# Designing a minibinder against a bacterial type 11 methyltransferase domain

## The two sequences and the site

The target is a methyltransferase type 11 domain-containing protein from bacteria, possibly one domain of a longer chain. The binder is a 68-residue minibinder.

Target sequence: MNNYVCSEYHGPQYRSGETVNGVLHEDLMNLSFDDASIDIVLSSDVLEHVPRPYDAHRQIWRVLKPGGRHIFTVPFHLTEFLDETRAVHDENGELRLMKEPKYHGDPLRPEGALVYTIFSLQMLVEMSKIGFRTNMYHLYKPWYGILGSNAIVFEAIKV

Starting binder sequence: DDVFLKVSADEETVTITLTAGEDTRGTLTLTVEELASSSFPDRLFAFVRAFAESAGVEIDLAFLRDPQ

Structure prediction before any mutation:
Amino acid sequence: MNNYVCSEYHGPQYRSGETVNGVLHEDLMNLSFDDASIDIVLSSDVLEHVPRPYDAHRQIWRVLKPGGRHIFTVPFHLTEFLDETRAVHDENGELRLMKEPKYHGDPLRPEGALVYTIFSLQMLVEMSKIGFRTNMYHLYKPWYGILGSNAIVFEAIKV
Amino acid sequence: DDVFLKVSADEETVTITLTAGEDTRGTLTLTVEELASSSFPDRLFAFVRAFAESAGVEIDLAFLRDPQ
Repeated sequence: MNNYVCSEYHGPQYRSGETVNGVLHEDLMNLSFDDASIDIVLSSDVLEHVPRPYDAHRQIWRVLKPGGRHIFTVPFHLTEFLDETRAVHDENGELRLMKEPKYHGDPLRPEGALVYTIFSLQMLVEMSKIGFRTNMYHLYKPWYGILGSNAIVFEAIKV
Repeated sequence: DDVFLKVSADEETVTITLTAGEDTRGTLTLTVEELASSSFPDRLFAFVRAFAESAGVEIDLAFLRDPQ
């Protein structure tokens, strides 16, 4: 596989770029790839599980070539401006729950993956400040397709 | 006619575009100050409602409130 790299997050004890049971480990907040080395990054419902999601967006921007793209999906509130922060880590690295914990399924963890953030329109503005031109698209085409929450896809282009 | 929703942004504004078929288009552009205002949700709903009336389509506004 010369043009495709697949990775997982295996836990905080590993460093990005290590191989765990034959699978590359990457923490989106600290990617192992060189600056401007990747044409396209794909992620599906990953960024809501990252404690500092804008650090992850900056890392993705860093590793993308100019004109490169991040195509992704995340939980998203169209009717809100500010992101909904559900959990953070404090200055000592301790988890603080801002809201009732919410988990998504995770094949690597029996309890699932904690949701840290539900994104809103603020994300698009912050991504522009990072250096992306980002479009959100609704993929459904029935007469009500613009309102289906599971049909939202983002395309972020490094400018 | 198919209805498409596109959202784009720069550092200061967000632009929301609705299209129906090839000839009906509505655009709402809001600054970050307007987006942070308590009136933002009402402005979004009014925009969608006016677009739906103009385009002769029905749009279920309940989905605008749901995350993903």

Every structure and every effect on binding described here came from a computer model; these are reasonable guesses, and nothing was measured.

The target's site has four parts. A strand running from T134 to L139, with Y140 just beyond it, offers an edge for another strand to pair with. Beside it, a helix presents L121, L124, V125, S128 and K129. A loop from V74 to F81 supplies proline, histidine, leucine and phenylalanine side chains, and a second loop, S149 to A151, leads into I152.

In the starting design, the binder's strand 1 lay along the target's strand, with L5 and V7 pairing backbone to backbone with H138 and M136. The binder's helices 1 and 2 covered F81, T79 and L78. Its helix 3 and C-terminal tail sat near H77, P75 and the strand's far end. Each round below changed the best design so far and was judged against it.

## Helix 1 and the target's F81

Round 1 made two substitutions, D1R + A36K. Against the starting design, the pair was predicted to bind more strongly. It became the best design so far, so R1 and K36 were carried forward. Position 1, in the loose N-terminal loop, had no steady target contact as aspartate and gained none as arginine. Position 36, on helix 1, lay against the target's F81 both as alanine and as lysine. A longer side chain can cover more of an aromatic ring, but the listed contacts hardly changed, so they don't explain the gain or show which substitution produced it.

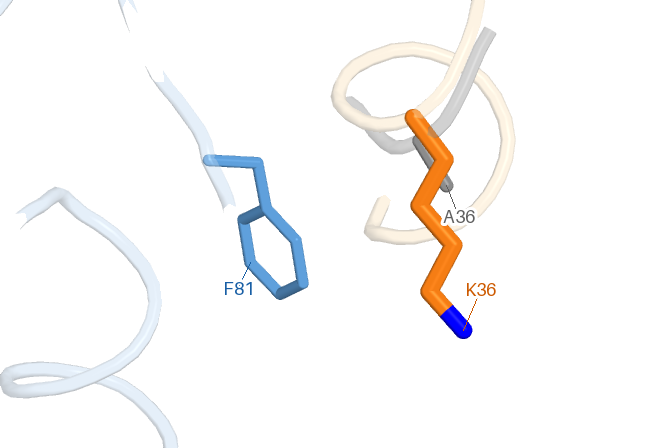
Close-up of A36K beside the target's F81, with the old side chain in gray, the new one in orange and the target residue in blue. In every panel, a dashed line is a polar contact in that particular model; the text counts only contacts that most of the models share.

## Strand 1 and the C-terminal tail

Round 2 combined F4L + K6I + P67R + Q68R. Think of this set as neutral for predicted binding; it was not carried forward. On strand 1, F4 had rested on the target's Y137, and leucine made only light contact there. I6 kept the neighbors K6 had, N135 and Y137. The tail changed more: R67 hydrogen-bonded to H77 and formed a salt bridge with E84, while R68 formed one with D45 and reached the backbone of V74. The lack of a net gain may reflect the cost of taking charged groups out of water, which can cancel much of what a salt bridge returns. With four changes made together, a loss at one position could also have hidden a gain at another.

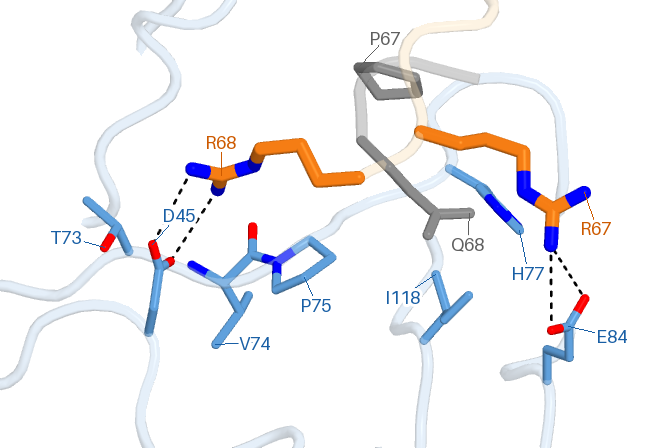
Close-up of P67R and Q68R with the target's D45, V74, P75, H77 and E84 among the residues drawn.

## Helices 1 and 2 over the 74–81 loop

Round 3 tried L35A + F40Y + P67V + Q68N. The modelled result for this variant was a gain in affinity, and all four substitutions were carried forward. On helix 1, L35 had covered F81, and the smaller A35 only grazed F81 and L121. On helix 2, Y40 stayed against T79, E80 and L121 as F40 had, and its side chain added a hydrogen bond to the backbone of L78. In the tail, V67 touched P75, H77 and I118, while N68 made only light contact with V74 and P75. The tyrosine's added polar contact is a plausible contributor, since its ring kept the old packing, but no single substitution can be credited.

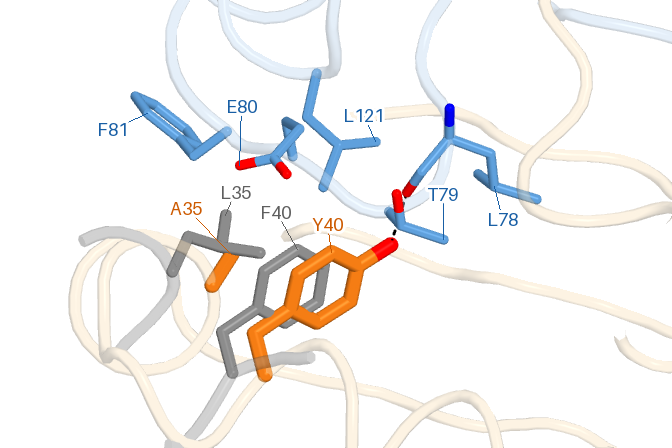
Close-up of L35A and F40Y with the target's L78, T79, E80, F81 and L121.

Round 4 paired Y40F + N68L. Against the best design so far, it was predicted equivalent, and neither substitution was kept. F40 lost the hydrogen bond to L78's backbone and the contact with E80, though it still lay on T79 and L121. Meanwhile L68 settled on L78 and I152, and its backbone paired with that of F76. One reading is that the greasy contacts of L68 made up for the polar contact lost at position 40. The round therefore doesn't show that the tyrosine's hydroxyl is dispensable.

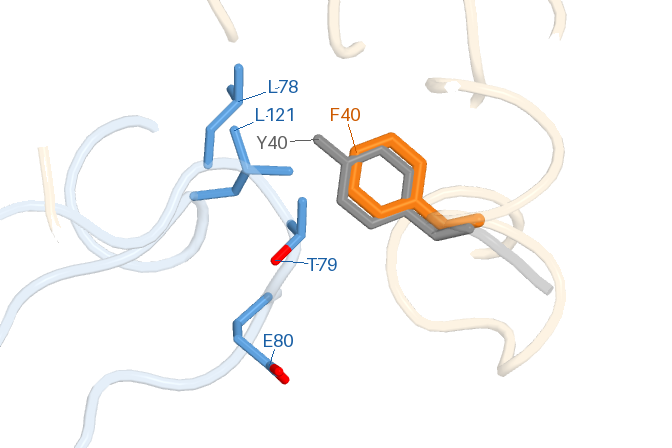
Close-up of Y40F with the target's L78, T79, E80 and L121.

## Helix 3 and the loop before it

Round 5 made one substitution, L64K. Think of it as a predicted downgrade to binding; L64 stayed. The leucine, on helix 3, had lightly touched L78 and T79. The lysine lay against H77 instead, while V7 and F63 both moved onto L78. Because this was a single change, the loss can be assigned to it. A likely reason is that a charged side chain is a poor replacement for a greasy one beside L78.

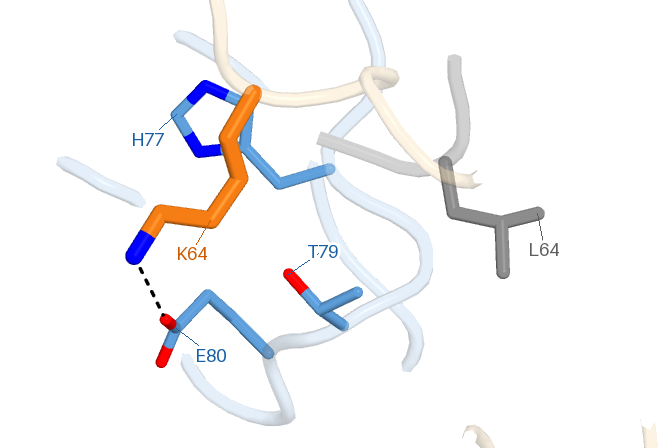
Close-up of L64K, with the old binder laid onto the new pose, and the target's H77, T79 and E80.

Round 6 tried K36S + I59Y. For this variant, predicted affinity stayed at parity, and the best design so far was unchanged. S36 still rested on F81, as lysine and alanine had. In the loop before helix 3, I59 had barely met Y140, whereas Y59 lay firmly against it. At the same time, F63 lost its own contact with Y140. The new aromatic contact may simply have replaced the old one, leaving little net change.

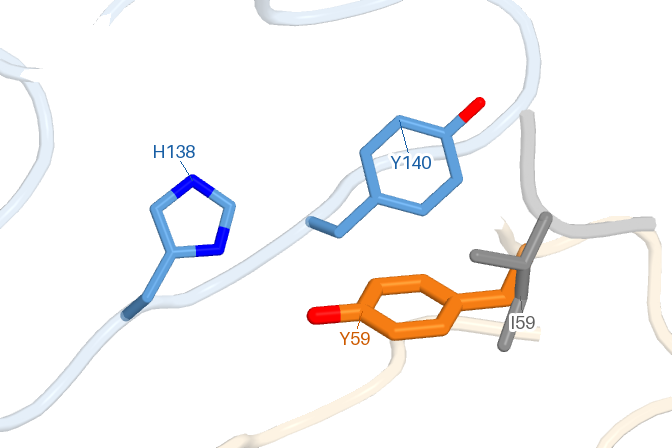
Close-up of I59Y with the target's H138 and Y140.

Round 7 changed only E58D. Against the best design so far, it was predicted equivalent, and E58 was retained. This loop residue sat at the margin of the site: glutamate brushed Y140, and aspartate brushed Y140 and P142. Both side chains are acidic, and neither made a substantial contact, which fits the flat result.

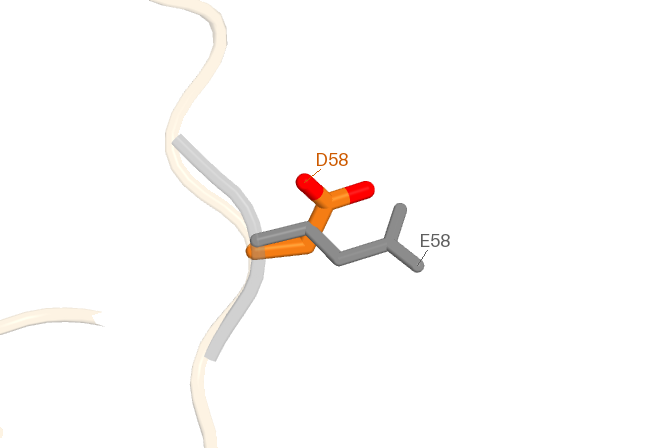
Close-up of E58D, where no target residue is close enough to be drawn.

## The N-terminus and the middle of strand 1

Round 8 changed only R1H. Think of it as a neutral edit for predicted binding; R1 stayed. Arginine and histidine alike made only glancing contact with the target's P142. With so little at stake on either side, the side chain's identity probably mattered little here.

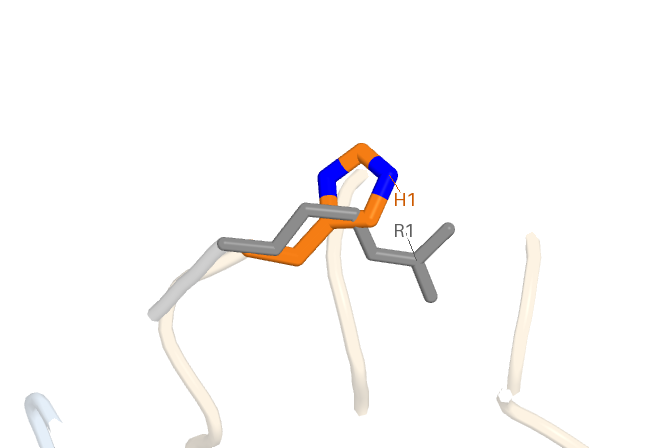
Close-up of R1H, where no target residue is close enough to be drawn.

Round 9 repeated R1H and added A9F. This variant came out with a predicted loss of affinity, and neither substitution was carried forward. A9, on strand 1, faced L124 on the target's helix. F9 touched more of that helix, reaching V125 and S128 as well, but E11 lost its contact with K129. Since R1H alone had been neutral, the loss most likely came from A9F. The larger ring may have crowded a spot suited to a small residue.

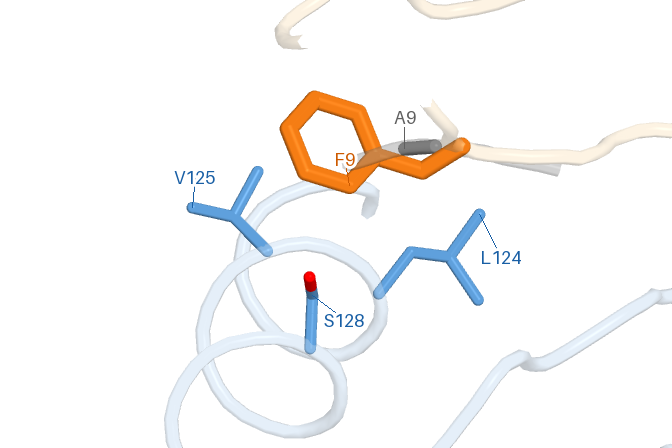
Close-up of A9F with the target's L124, V125 and S128.

## Position 63 and its loop

Round 10 combined E58V + F63K. Against the best design so far, the pair was predicted far weaker, and both were dropped. F63, on helix 3, had rested on H138, Y140 and N150. K63 kept no steady target contact, while V58 brushed Y140 much as E58 had. The lost aromatic packing is the likeliest cause, since lysine's charge is poorly matched to that setting. Still, E58V was not tested alone.

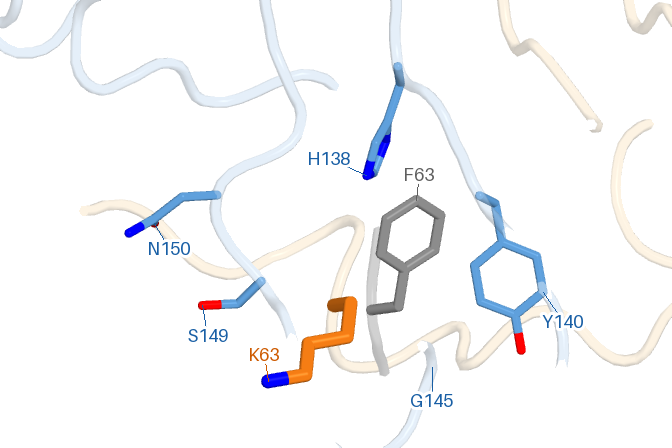
Close-up of F63K with the target's H138, Y140 and N150 among the residues drawn.

## Strand 2 beside L121

Round 11 changed only V14E. Think of it as a large predicted downgrade to binding; V14 stayed. The valine, on strand 2, had packed against L121 on the target's helix, and the glutamate had no steady contact. The pairing along strand 1 also shifted: D2 rather than V3 now paired with Y140, and F4 paired with H138. As the only substitution, V14E accounts for the loss, probably because an acidic group does not suit a greasy neighbor like L121.

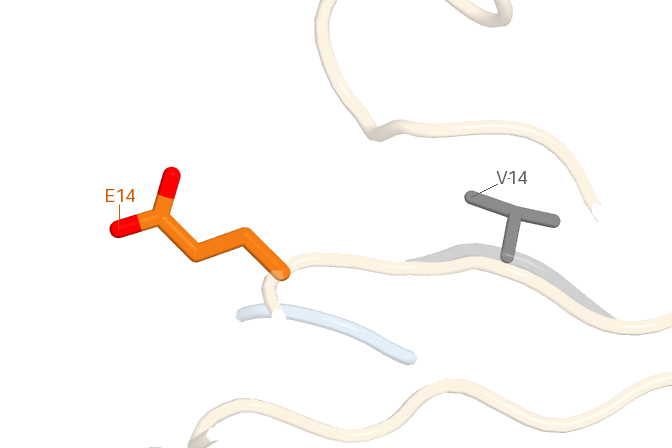
Close-up of V14E, with the old binder laid onto the new pose and no target residue close enough to be drawn.

## The loops at either end of the interface

Round 12 tried I59L + V67T. Predicted affinity for this variant was at parity, and neither change was kept. L59 made a fuller contact with Y140 than I59 had. In the tail, T67 held on to H77 but lost P75 and I118, and V3 lost its packing on Y140. Threonine is more polar than valine, so a small loss there may have offset a small gain at position 59, though the two were not separated.

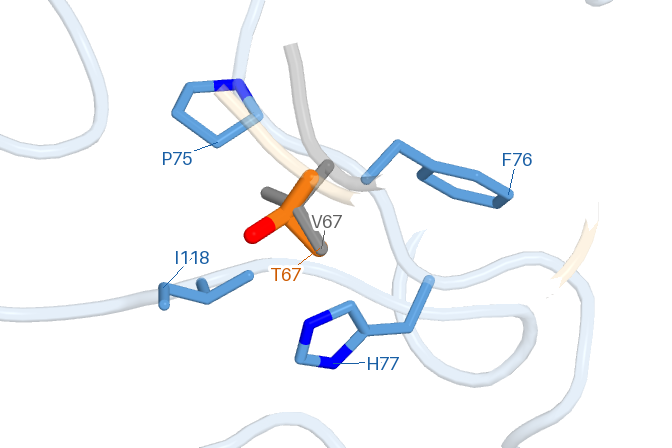
Close-up of V67T with the target's P75, F76, H77 and I118.

Round 13 combined D2V + E58V. Against the best design so far, it was predicted weaker, and both original residues stayed. D2 had lain against K141, and V2 touched both K141 and L139. V58 again made only light contact, with Y140 and P142. Swapping an acid for a neutral side chain beside a lysine gives up a favorable charge match, which may explain the loss. However, E58V was present here too, so D2V can't be blamed alone.

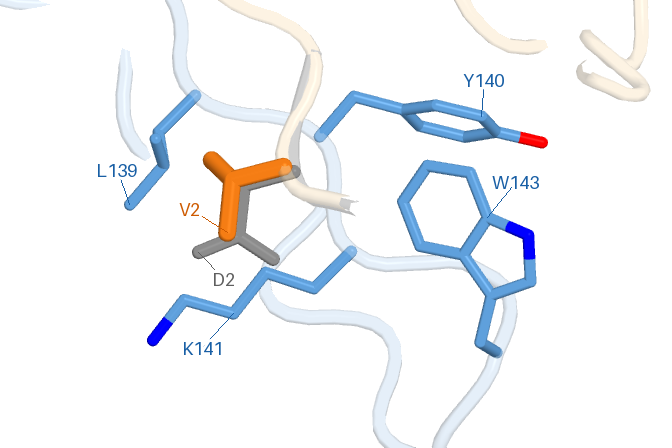
Close-up of D2V with the target's L139, Y140 and K141 among the residues drawn.

## Strand 1 and helix 1 together

Round 14 made four substitutions, K6R + S8W + A9M + A35R. Think of the set as a large predicted downgrade to binding; none was carried forward. Several new side chains did find partners: R6 hydrogen-bonded to N135, W8 lay on N135, M9 reached L124 and V125, and R35 rested on F81. Elsewhere, L5 left M136, E11 lost K129, and V14 lost L121. Three of the four put a bulkier residue where a small one had been, and the crowding may have disturbed neighbors that were already well placed. The round can't say which substitution did most of the harm.

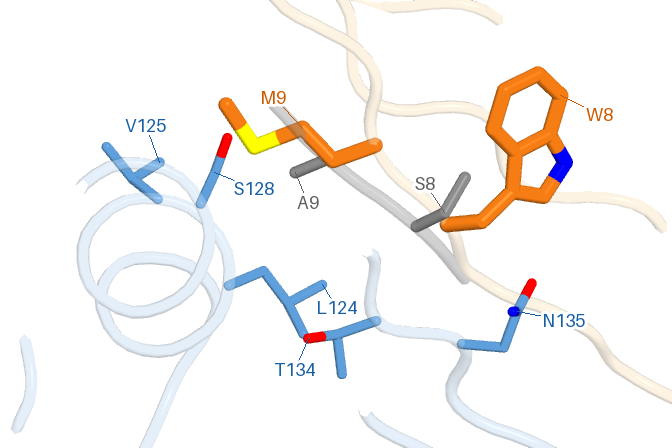
Close-up of S8W and A9M with the target's L124, V125, S128, T134 and N135.

## Helix 3 against the strand's end

Round 15 changed only F63W. For this variant, the modelled affinity showed a gain, and W63 was carried forward. F63 had packed on H138, Y140 and N150. W63 packed on H138, L139 and Y140, and its side chain hydrogen-bonded to H138 and to the backbone of L139. The binder's own backbone at this position also hydrogen-bonded to H138. Some contacts were given up, including D2 on K141, but N68 now reached N150 and the backbone of V74. Tryptophan can keep a broad aromatic surface while adding a polar group, which probably explains the gain.

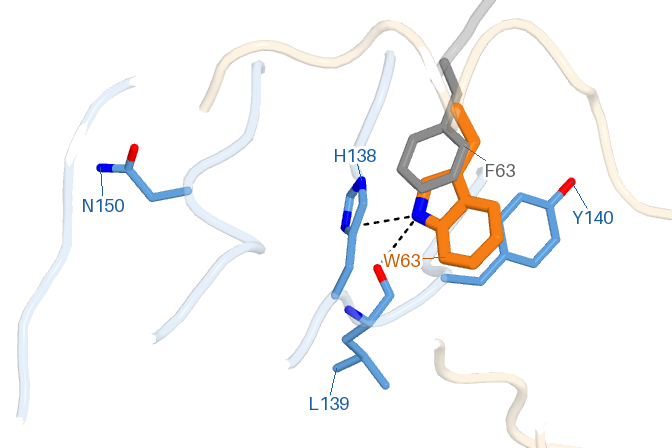
Close-up of F63W with the target's H138, L139, Y140 and N150.

## Strand 1, helix 2 and the tail

Round 16 combined V3F + Y40I + F45R + N68D. Against the best design so far, it was predicted far weaker, and all four were dropped. F3 kept V3's pairing and packing with Y140. On helix 2, I40 held only T79, losing the hydrogen bond to L78's backbone and the contacts with E80 and L121, and R45 lost F45's contact with T79. In the tail, N68 had hydrogen-bonded to the backbones of V74, A151 and I152, whereas D68 made only scattered light contacts, one of them with K102. The lost polar and aromatic contacts fit the drop, but the blame can't be divided among the four.

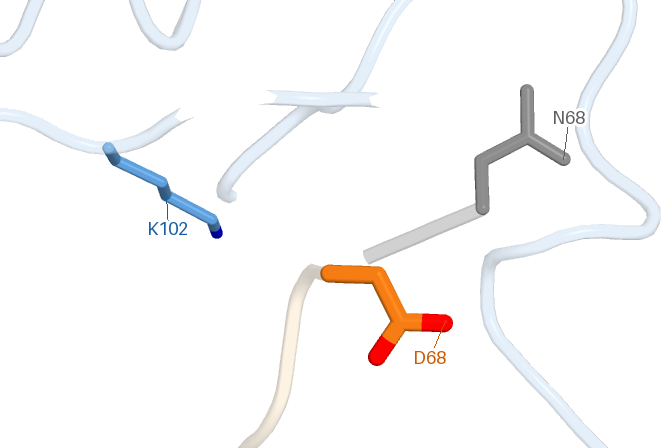
Close-up of N68D, with the old binder laid onto the new pose, and the target's K102.

Round 17 paired F4Y + E11D. Think of the pair as neutral for predicted binding; F4 and E11 stayed. Y4 kept F4's packing on Y137 and L139, and D11 kept E11's contact with K129. Each swap preserved the main character of the side chain, aromatic in one case and acidic in the other, which fits the lack of change.

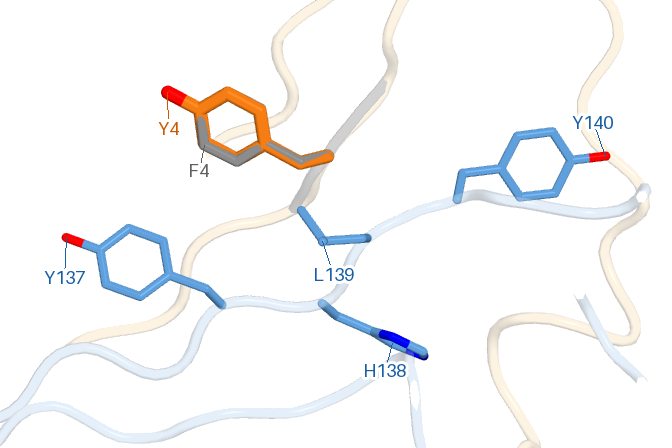
Close-up of F4Y with the target's Y137, H138, L139 and Y140.

## The overall best design

The overall best was the design from round 15. It carried D1R + L35A + A36K + F40Y + F63W + P67V + Q68N relative to the start, and was predicted to bind far more strongly than the starting design.

Best binder sequence: RDVFLKVSADEETVTITLTAGEDTRGTLTLTVEEAKSSSYPDRLFAFVRAFAESAGVEIDLAWLRDVN

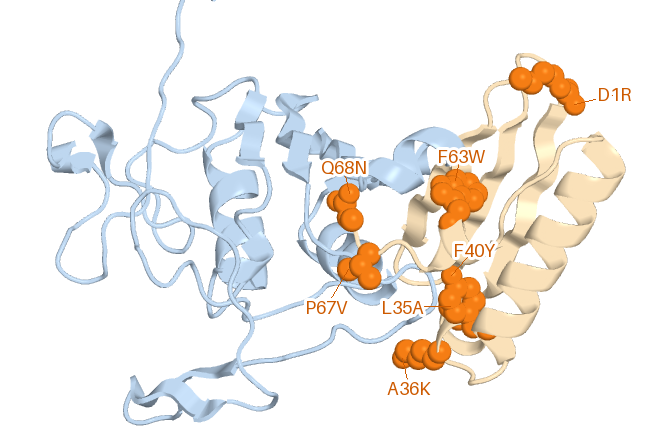
The whole complex, with the target in pale blue, the binder in pale orange, and the side chains that differ from the start shown as orange spheres.

## What this target wants from a binder

The predictions favor a binder strand laid along the target's 136–140 edge, with V3, L5 and V7 pairing backbone to backbone. L5 and V7 were never substituted, so their side chains remain untested. Beside that strand, position 9 appears to want a small residue facing L124: phenylalanine was the likely cause of one loss, and methionine was part of another. Position 14 wants a greasy side chain against L121, and a negative charge there was costly on its own.

Position 63 gave the clearest lesson. The predictions favor a large aromatic residue against H138 and Y140, with tryptophan better than phenylalanine. Lysine there came with a large loss, though alongside E58V. Nearby, position 64 should stay greasy.

On helix 2, tyrosine at position 40 is a sensible choice: it packs on T79 and L121 and reaches the backbone of L78. Its separate value is unproven, because phenylalanine broke even only alongside a change in the tail. At position 68, asparagine is favored for its hydrogen bonds to the nearby loops, while aspartate appeared only in a set that did badly. Position 36 tolerated alanine, lysine and serine against F81.

The outer positions were more forgiving. Position 1 took arginine or histidine equally well, and position 58 accepted either acid. Keeping an acid at position 2, near K141, and at position 11, near K129, is a reasonable precaution. What the predictions most advise against is putting charge into the greasy contacts at positions 14 and 64, or bulk into the tight stretch of strand 1 around position 9.